Changing a helical minibinder against a Corallococcus DUF4168 protein

Target, a DUF4168 domain-containing protein from Corallococcus (possibly one domain of it): MAGVNGVGGGGNVQQTRSSGSSEAEKTQVYKDALGSAVNQLAKDKGSVRYLGDSRIEKMKTKVNDEMAKFMQANPNATKEEIKAQADKVISKHQGNTLFEKIRDDNFFNNLMKRRKELLSDMWG

Starting binder, 71 residues: SSELREKLLRLFRDMKESFDDFKRAFDLVMEFFPDDDDDDELREELERFKRMFEQEEEVLEDMERLIERLA

Predicted structure:
């Protein structure tokens, strides 16, 4: 059934009734993927605990915003295409968020300082 | 010297545990970016950190051996 709703509407009037349930179902696809990914982070030895609630919520916001833009740019994307894109976007933002925390902790400089103190104690 | 060695081993183990936690977090970062993509600057930074973790692991192994040899 090829898009006949647009024809009946007086020519240039667009019928903007994109399938609301279809859009809701596609949105739920990437929200479910995000929830599952956050749960998996918790299983990976408390990576959620390492990041903290604030960074996790910021990460979720970035994923949701990017997926909303993807759906707007790709209104005909299938659920399978939505899932594939969601996995990619989620992985990117999980990686960025975790790496930002590692950089912010200034780990290597702090390690060098602790090492120097330990060596100083070793020599007396 | 035995008291000093025990103190240094305790401090070393705490430091090593912190290093291991960060290395695990960094390994997870690498899993989230498993293939090179279009971001050459990110890839270079990730490779730099990988080298830093590898170098520090070797230094920590050397330090452990030094502390264990204290009389």

The site is helical. The binder's two helices lie against hydrophobic target residues, including Leu98, Phe99, Ile102, Phe107, Phe108, Leu111, Leu118 and Met122, with the target's charged Arg103, Asp105, Arg114 and Arg115 alongside. All structures and binding outcomes here are computer predictions, not measurements. Each round changes binder residues in the best design so far and is judged against that design.

1. Q: What follows from Asp14Glu + Phe19Tyr + Ala25Ile + Glu56Val? A: The set is predicted to be deleterious. Valine at 56 still touches target Phe108 and Leu111 but cannot form the salt bridge to Arg115, and binder Tyr19 only grazes target Phe107. These losses may outweigh the gain at binder Ile25, which adds target Tyr50. Binder Glu14 keeps the bridge to target Arg114.

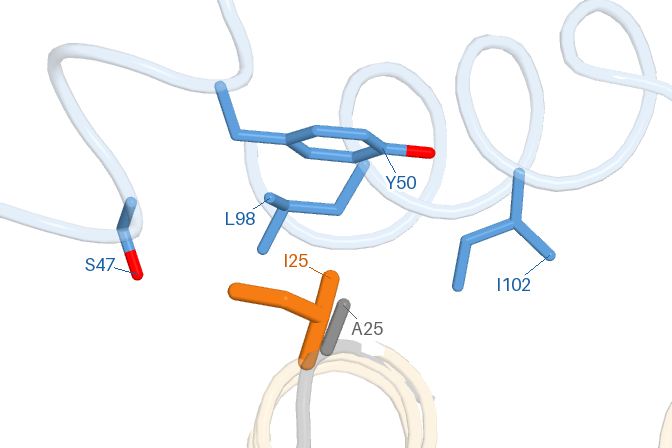
Ala25Ile near target Tyr50, Leu98 and Ile102, with the old side chain gray, the new one orange and target residues blue. Here and below, any dashes link polar atoms that lie close in one sampled model; a bond that most other predictions lack is treated as absent in the text.

2. Q: How does Leu28Pro + Phe49Met fare? A: It is predicted to be strongly deleterious, and no reliable pose emerges. Binder Leu28 touched target Leu98, while binder Phe49 lay against target Phe99, Ile102, Arg103 and Phe108. Proline may disrupt the first helix, and flexible methionine may replace the broad ring poorly.

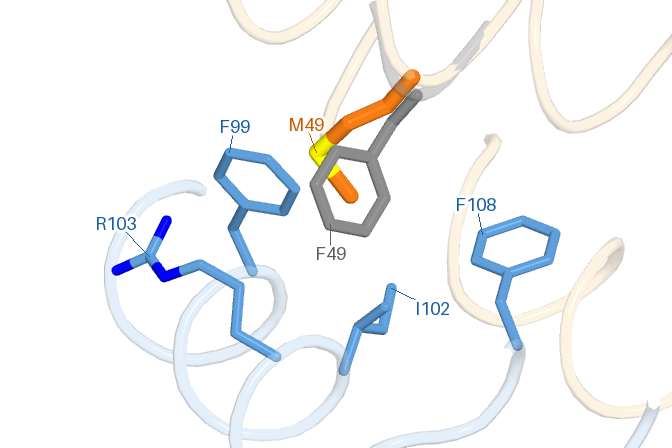
Phe49Met overlaid on the earlier pose, with target Phe99, Ile102, Arg103 and Phe108.

3. Q: What about Phe22Arg + Val59Ala? A: The prediction is deleterious. Binder Arg22 keeps target Tyr50 and Asp105 and hydrogen-bonds to Asn109, but gives up Ile102 and Phe107. Binder Ala59 loses target Arg115, and the pose shifts. The new polar bond apparently does not repay the lost packing.

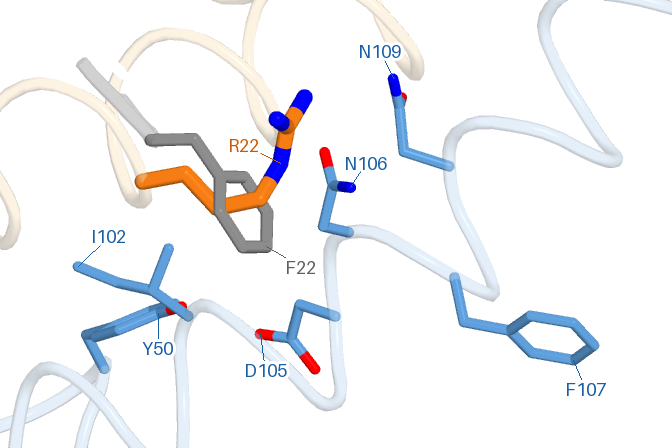
Phe22Arg among target Tyr50, Ile102, Asp105, Phe107 and Asn109.

4. Q: What is the effect of Leu4Val + Leu28Ile? A: A strongly deleterious one is predicted, with no dependable placement. Binder Leu4 only brushed target Asp121 and Met122, and binder Leu28 touched target Leu98. These modest contacts do not explain the drop, though both replacements are beta-branched and suit helices less well than leucine.

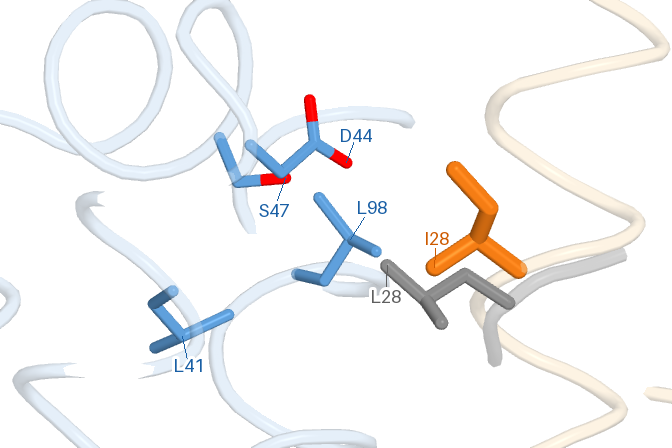
Leu28Ile near target Leu41, Asp44, Ser47 and Leu98.

5. Q: Where does Phe22Leu + Phe33Met + Glu45Phe + Phe49Val lead? A: To a design in which the changes are predicted to be strongly deleterious, with the pose uncertain. The binder loses rings that met target Phe107, Gly95 and Phe108, respectively, along with the salt bridge from its Glu45 to target Arg103. No single loss can be blamed.

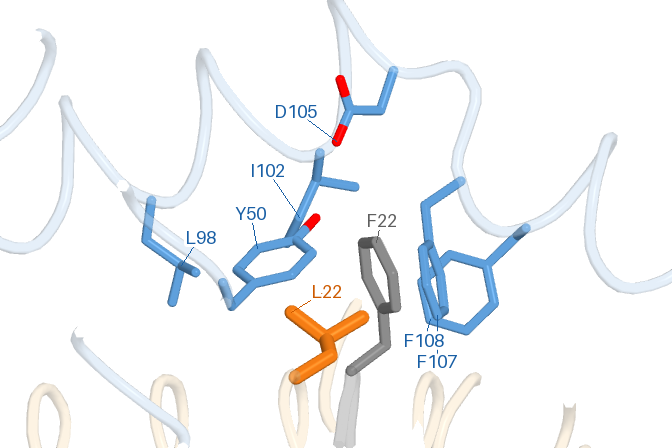
Phe22Leu with target Tyr50, Ile102, Asp105 and Phe107.

6. Q: How does the binder take Asp14Gln + Phe19Tyr + Phe33Leu + Leu70Val? A: This is predicted to be highly deleterious, and the complex cannot be modelled with confidence. Glutamine removes the charge that paired with target Arg114. The other changes alter side chains that met target Phe107, the Lys92 to Asn96 stretch and Met122, so the cause stays open.

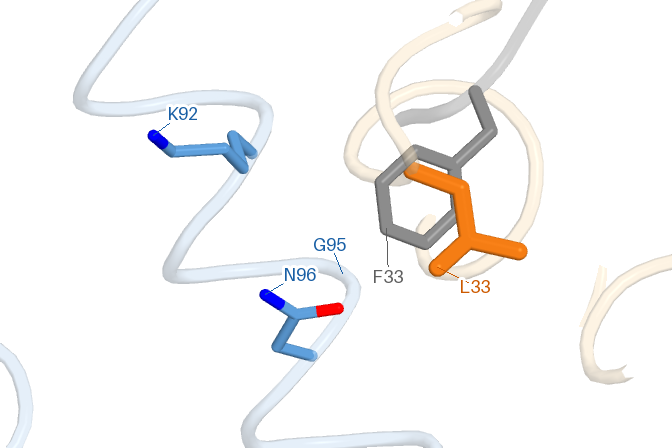
Phe33Leu overlaid on the earlier pose, beside target Lys92, Gly95 and Asn96.

7. Q: What comes of Val29Trp + Phe53Ser? A: The pair is predicted to be strongly deleterious and yields no trustworthy pose. Binder Val29 sat against target Leu98 and Phe99, where a bulky tryptophan may not fit. Serine also removes the binder ring that touched target Phe108.

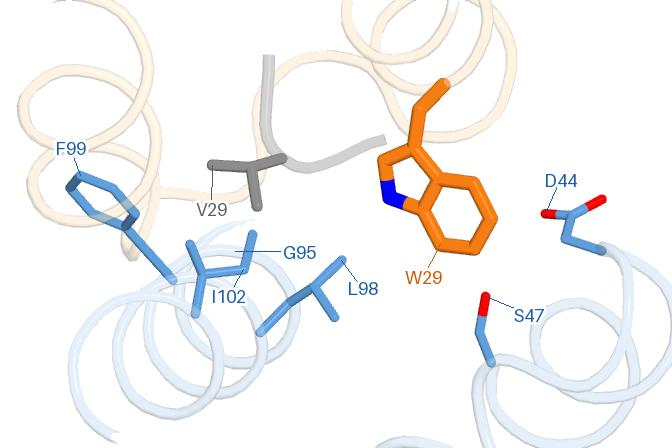
Val29Trp overlaid on the earlier pose, near target Gly95, Leu98, Phe99 and Ile102.

8. Q: What happens with Leu4Asp + Asp21Lys + Ala25Ile + Phe33Leu? A: The set is predicted to be beneficial and is carried forward. Binder Ala25 touched only target Ile102, whereas isoleucine also reaches Tyr50 and Leu98, plausibly filling a hydrophobic gap. Binder Leu33 keeps target Lys92, Gly95 and Asn96, while binder Asp4 and Lys21 make no lasting contact. Ile25 and Leu33 also appeared in rounds 1 and 6, respectively, so neither guarantees a gain.

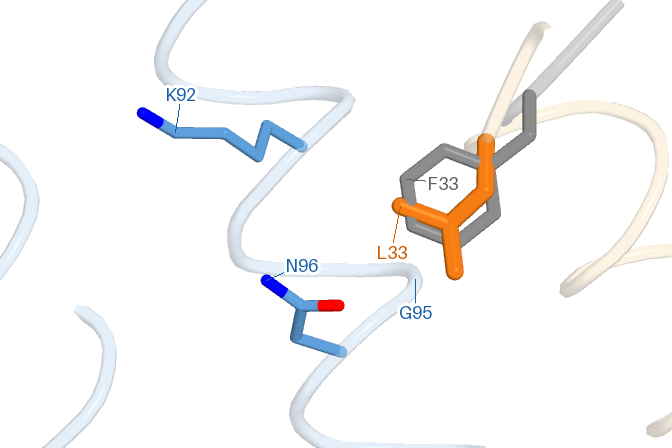
Phe33Leu beside target Lys92, Gly95 and Asn96.

9. Q: How does Ile25Lys + Leu42Met + Met52Tyr + Glu56Lys compare? A: It is predicted to be strongly deleterious, with no convincing pose. One lysine brings charge to the patch of target Tyr50, Leu98 and Ile102. The other replaces the acid paired with target Arg115 and may repel it. Side chains facing target Phe99 and Phe108 change too.

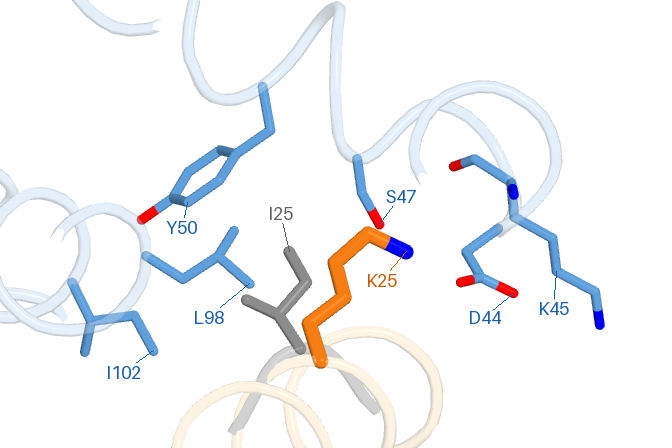
Ile25Lys overlaid on the earlier pose, with target Tyr50, Leu98 and Ile102.

10. Q: What does Phe26Val + Glu45Val + Leu46Phe + Phe53Ala do? A: The predicted effect is severely deleterious, and the binder has no reliable placement. Binder positions 26, 45 and 46 all met target Phe99, so shrinking one side chain and enlarging another may spoil their joint fit. The acid for target Arg103 goes, as does the ring against target Phe107 and Phe108.

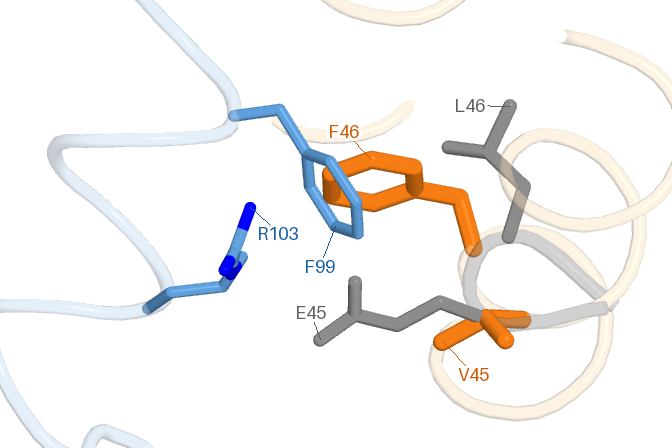
Glu45Val + Leu46Phe overlaid on the earlier pose, by target Phe99 and Arg103.

11. Q: And Asp14Ala + Glu45Leu + Leu46Val + Ile67Leu? A: These are predicted to be strongly deleterious, leaving the pose unresolved. Leucine at 45 cannot pair with target Arg103, and valine at 46 has less reach toward target Phe99, either of which could matter. Binder Asp14 had a backbone hydrogen bond with target Arg114, and binder Ile67 touched target Met122.

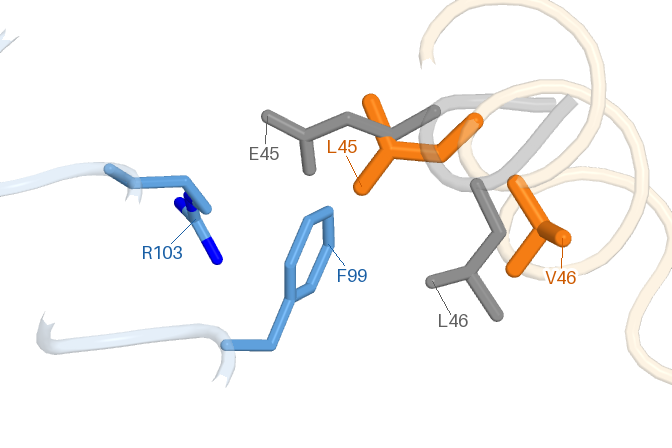
Glu45Leu + Leu46Val overlaid on the earlier pose, by target Phe99 and Arg103.

12. Q: What results from Leu8Lys + Leu33Phe + Leu46Gln + Ile67Met? A: A strongly deleterious outcome is predicted. Binder Lys8 keeps target Met122 but loses Leu118 and Asp121, and the restored binder Phe33 meets only target Gly95. Binder Gln46 and Met67 keep their partners. Binder Ile25 and Phe26 lose target Ile102, and binder Val29 loses target Phe99, suggesting that the central packing loosens.

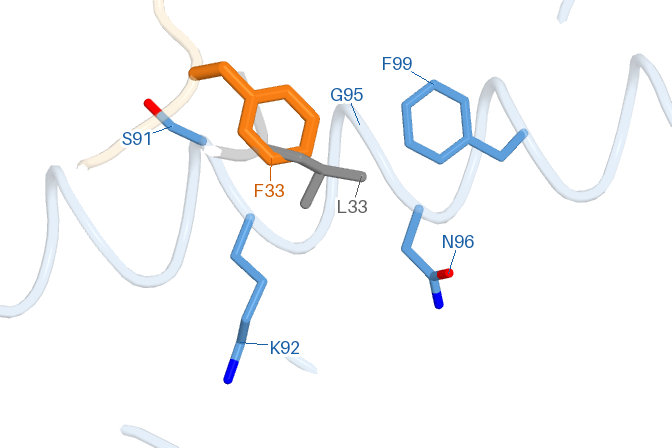
Leu33Phe with target Lys92, Gly95, Asn96 and Phe99.

13. Q: How does Phe12Glu + Met15His + Phe32Tyr + Phe53Thr turn out? A: It is predicted to be neutral and is not kept. Binder Tyr32 preserves the ring's packing and the backbone hydrogen bond with target Ser91, and binder Glu12 still touches target Leu118. Binder His15 loses target Arg114, while binder Thr53 only skims target Phe108. The ring at 53 thus seems dispensable here, which points toward Val29Trp as the problem in round 7.

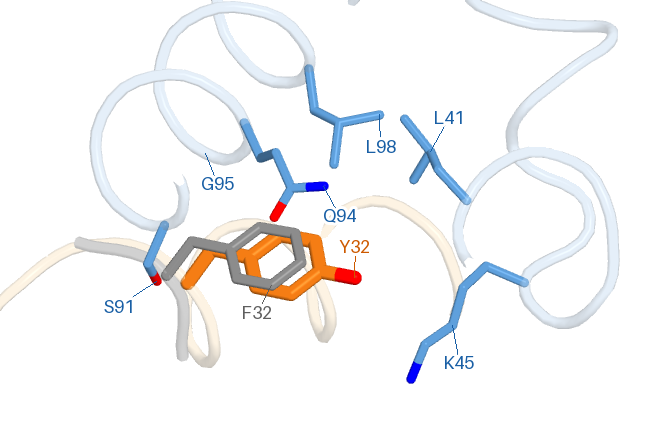
Phe32Tyr among target Leu41, Ser91, Gln94, Gly95 and Leu98.

14. Q: What is expected of Phe22Tyr + Arg48Tyr? A: The pair is predicted to be beneficial, and both changes carry forward. Binder Phe22 met target Tyr50 and Phe107. Tyrosine keeps these, adds Ile102 and hydrogen-bonds to Asp105, so it suits a spot that is partly hydrophobic and partly acidic. Binder position 48 has no steady contact before or after, making Tyr22 the likelier cause, although it is not tested alone.

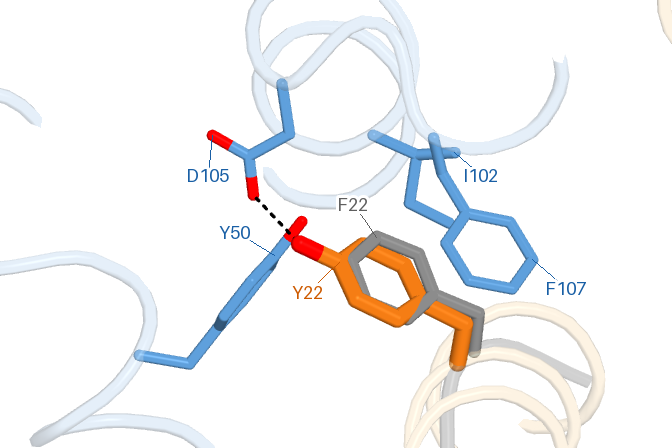
Phe22Tyr with target Tyr50, Ile102, Asp105 and Phe107.

15. Q: What about Ser18Tyr + Tyr22Trp + Glu56Asp + Leu70Phe? A: The set is predicted to be strongly deleterious, without a credible pose. Tryptophan removes the hydroxyl suited to target Asp105 and, with binder Tyr18, may crowd target Phe107. Aspartate keeps the charge at 56 but may fall short of target Arg115. The side chain against target Met122 also grows.

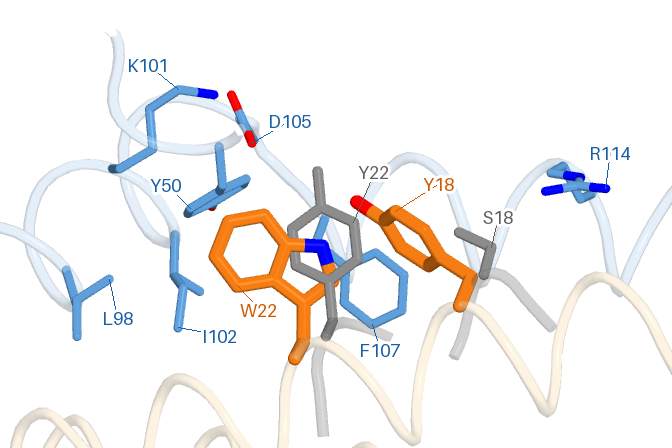
Tyr22Trp + Ser18Tyr overlaid on the earlier pose, near target Tyr50, Asp105, Phe107 and Arg114.

16. Q: How does Tyr22Arg + Phe26Ile + Phe32Tyr + Met52Arg perform? A: The prediction is strongly deleterious, and the pose is uncertain. Tyrosine at 32 was tolerated in round 13, so suspicion falls on the rest. Arginines replace side chains that packed against target Phe107 and Phe108, and isoleucine replaces the ring against target Phe99 and Ile102.

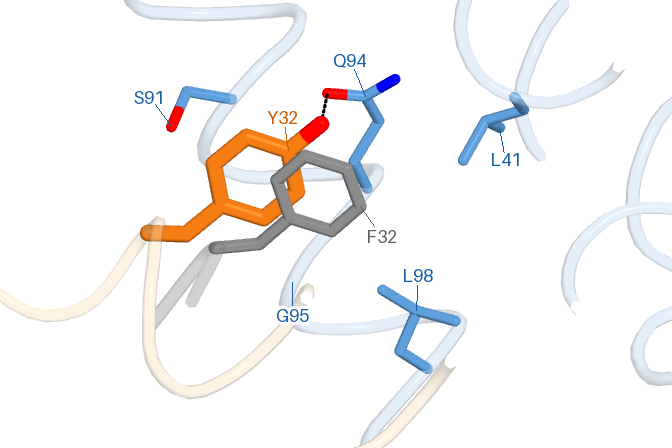
Phe32Tyr near target Leu41, Ser91, Gln94, Gly95 and Leu98.

17. Q: What follows from Phe19Met + Phe32Gln + Glu45Tyr + Phe49Met? A: These changes are predicted to be highly deleterious, with no dependable complex. The binder gives up rings against target Phe107, the Leu41 and Leu98 patch, and Phe99 and Phe108, plus its acid for Arg103. Flexible methionine and polar glutamine probably cover these surfaces less well.

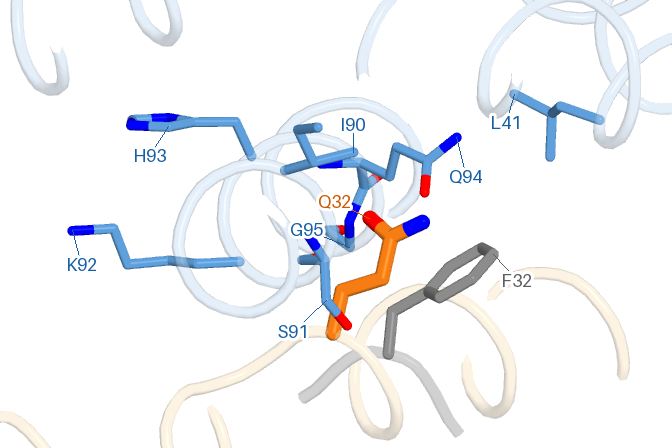
Phe32Gln overlaid on the earlier pose, with target Leu41, Ser91, Gln94 and Gly95.

18. Q: What is the outcome of Leu11Phe + Phe26Tyr + Glu31Leu + Glu56Tyr? A: It is predicted to be strongly deleterious. Binder Phe11 gains packing from target Leu111 to Leu118, but the pose shifts. Binder Tyr26 leaves target Phe99 and Ile102, perhaps because its hydroxyl finds no partner there. Binder Tyr56 adds target Phe107 but forfeits the Arg115 salt bridge, and binder Leu31 makes no steady contact.

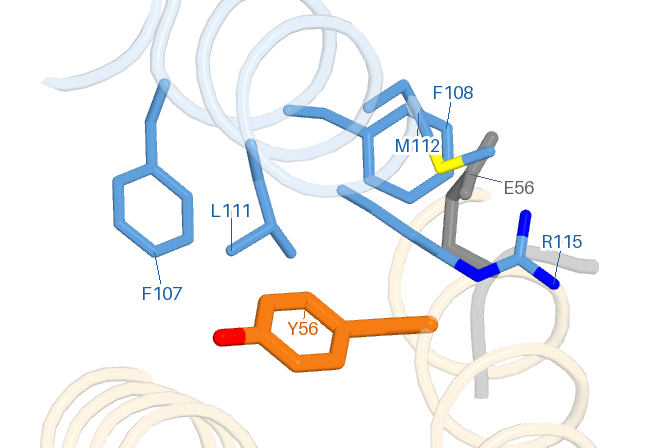
Glu56Tyr among target Phe107, Phe108, Leu111 and Arg115.

The best design overall comes from round 14 and carries Leu4Asp + Asp21Lys + Phe22Tyr + Ala25Ile + Phe33Leu + Arg48Tyr. Its modelled interface is confident, and it is predicted to bind far better than the starting binder.

Final binder: SSEDREKLLRLFRDMKESFDKYKRIFDLVMEFLPDDDDDDELREELEYFKRMFEQEEEVLEDMERLIERLA

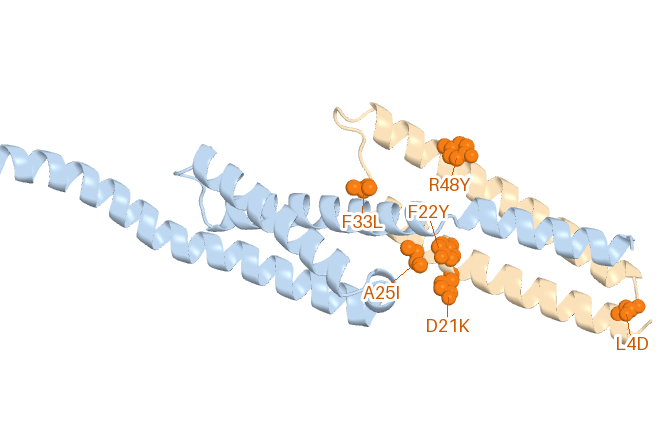
The final complex, with the target pale blue, the binder pale orange and side chains that differ from the start as orange spheres.

What does this target want? Since changes always come in groups, the preferences at single positions are inferences. The predictions favor a hydrophobic center on the binder: Ile25, Phe26 and compact Val29 over target Leu98, Phe99 and Ile102, with Leu42, Leu46 and Phe49 joining from the second helix. They favor tyrosine at binder position 22, packing against target Tyr50 and Phe107 while bonding to Asp105, and glutamates at binder positions 45 and 56 for target Arg103 and Arg115.

At one end, the favored binder has phenylalanine or tyrosine at 32 and leucine at 33 around target Gly95. At the other, its nonpolar Leu8, Met63, Leu66 and Leu70 cover target Leu118, Leu119 and Met122. Binder positions 12, 15 and 53 appear more forgiving. The predictions argue against charge or extra bulk in the hydrophobic center, replacing the rings at 26 and 49, putting proline in a helix, and trading either arginine-paired glutamate for more packing.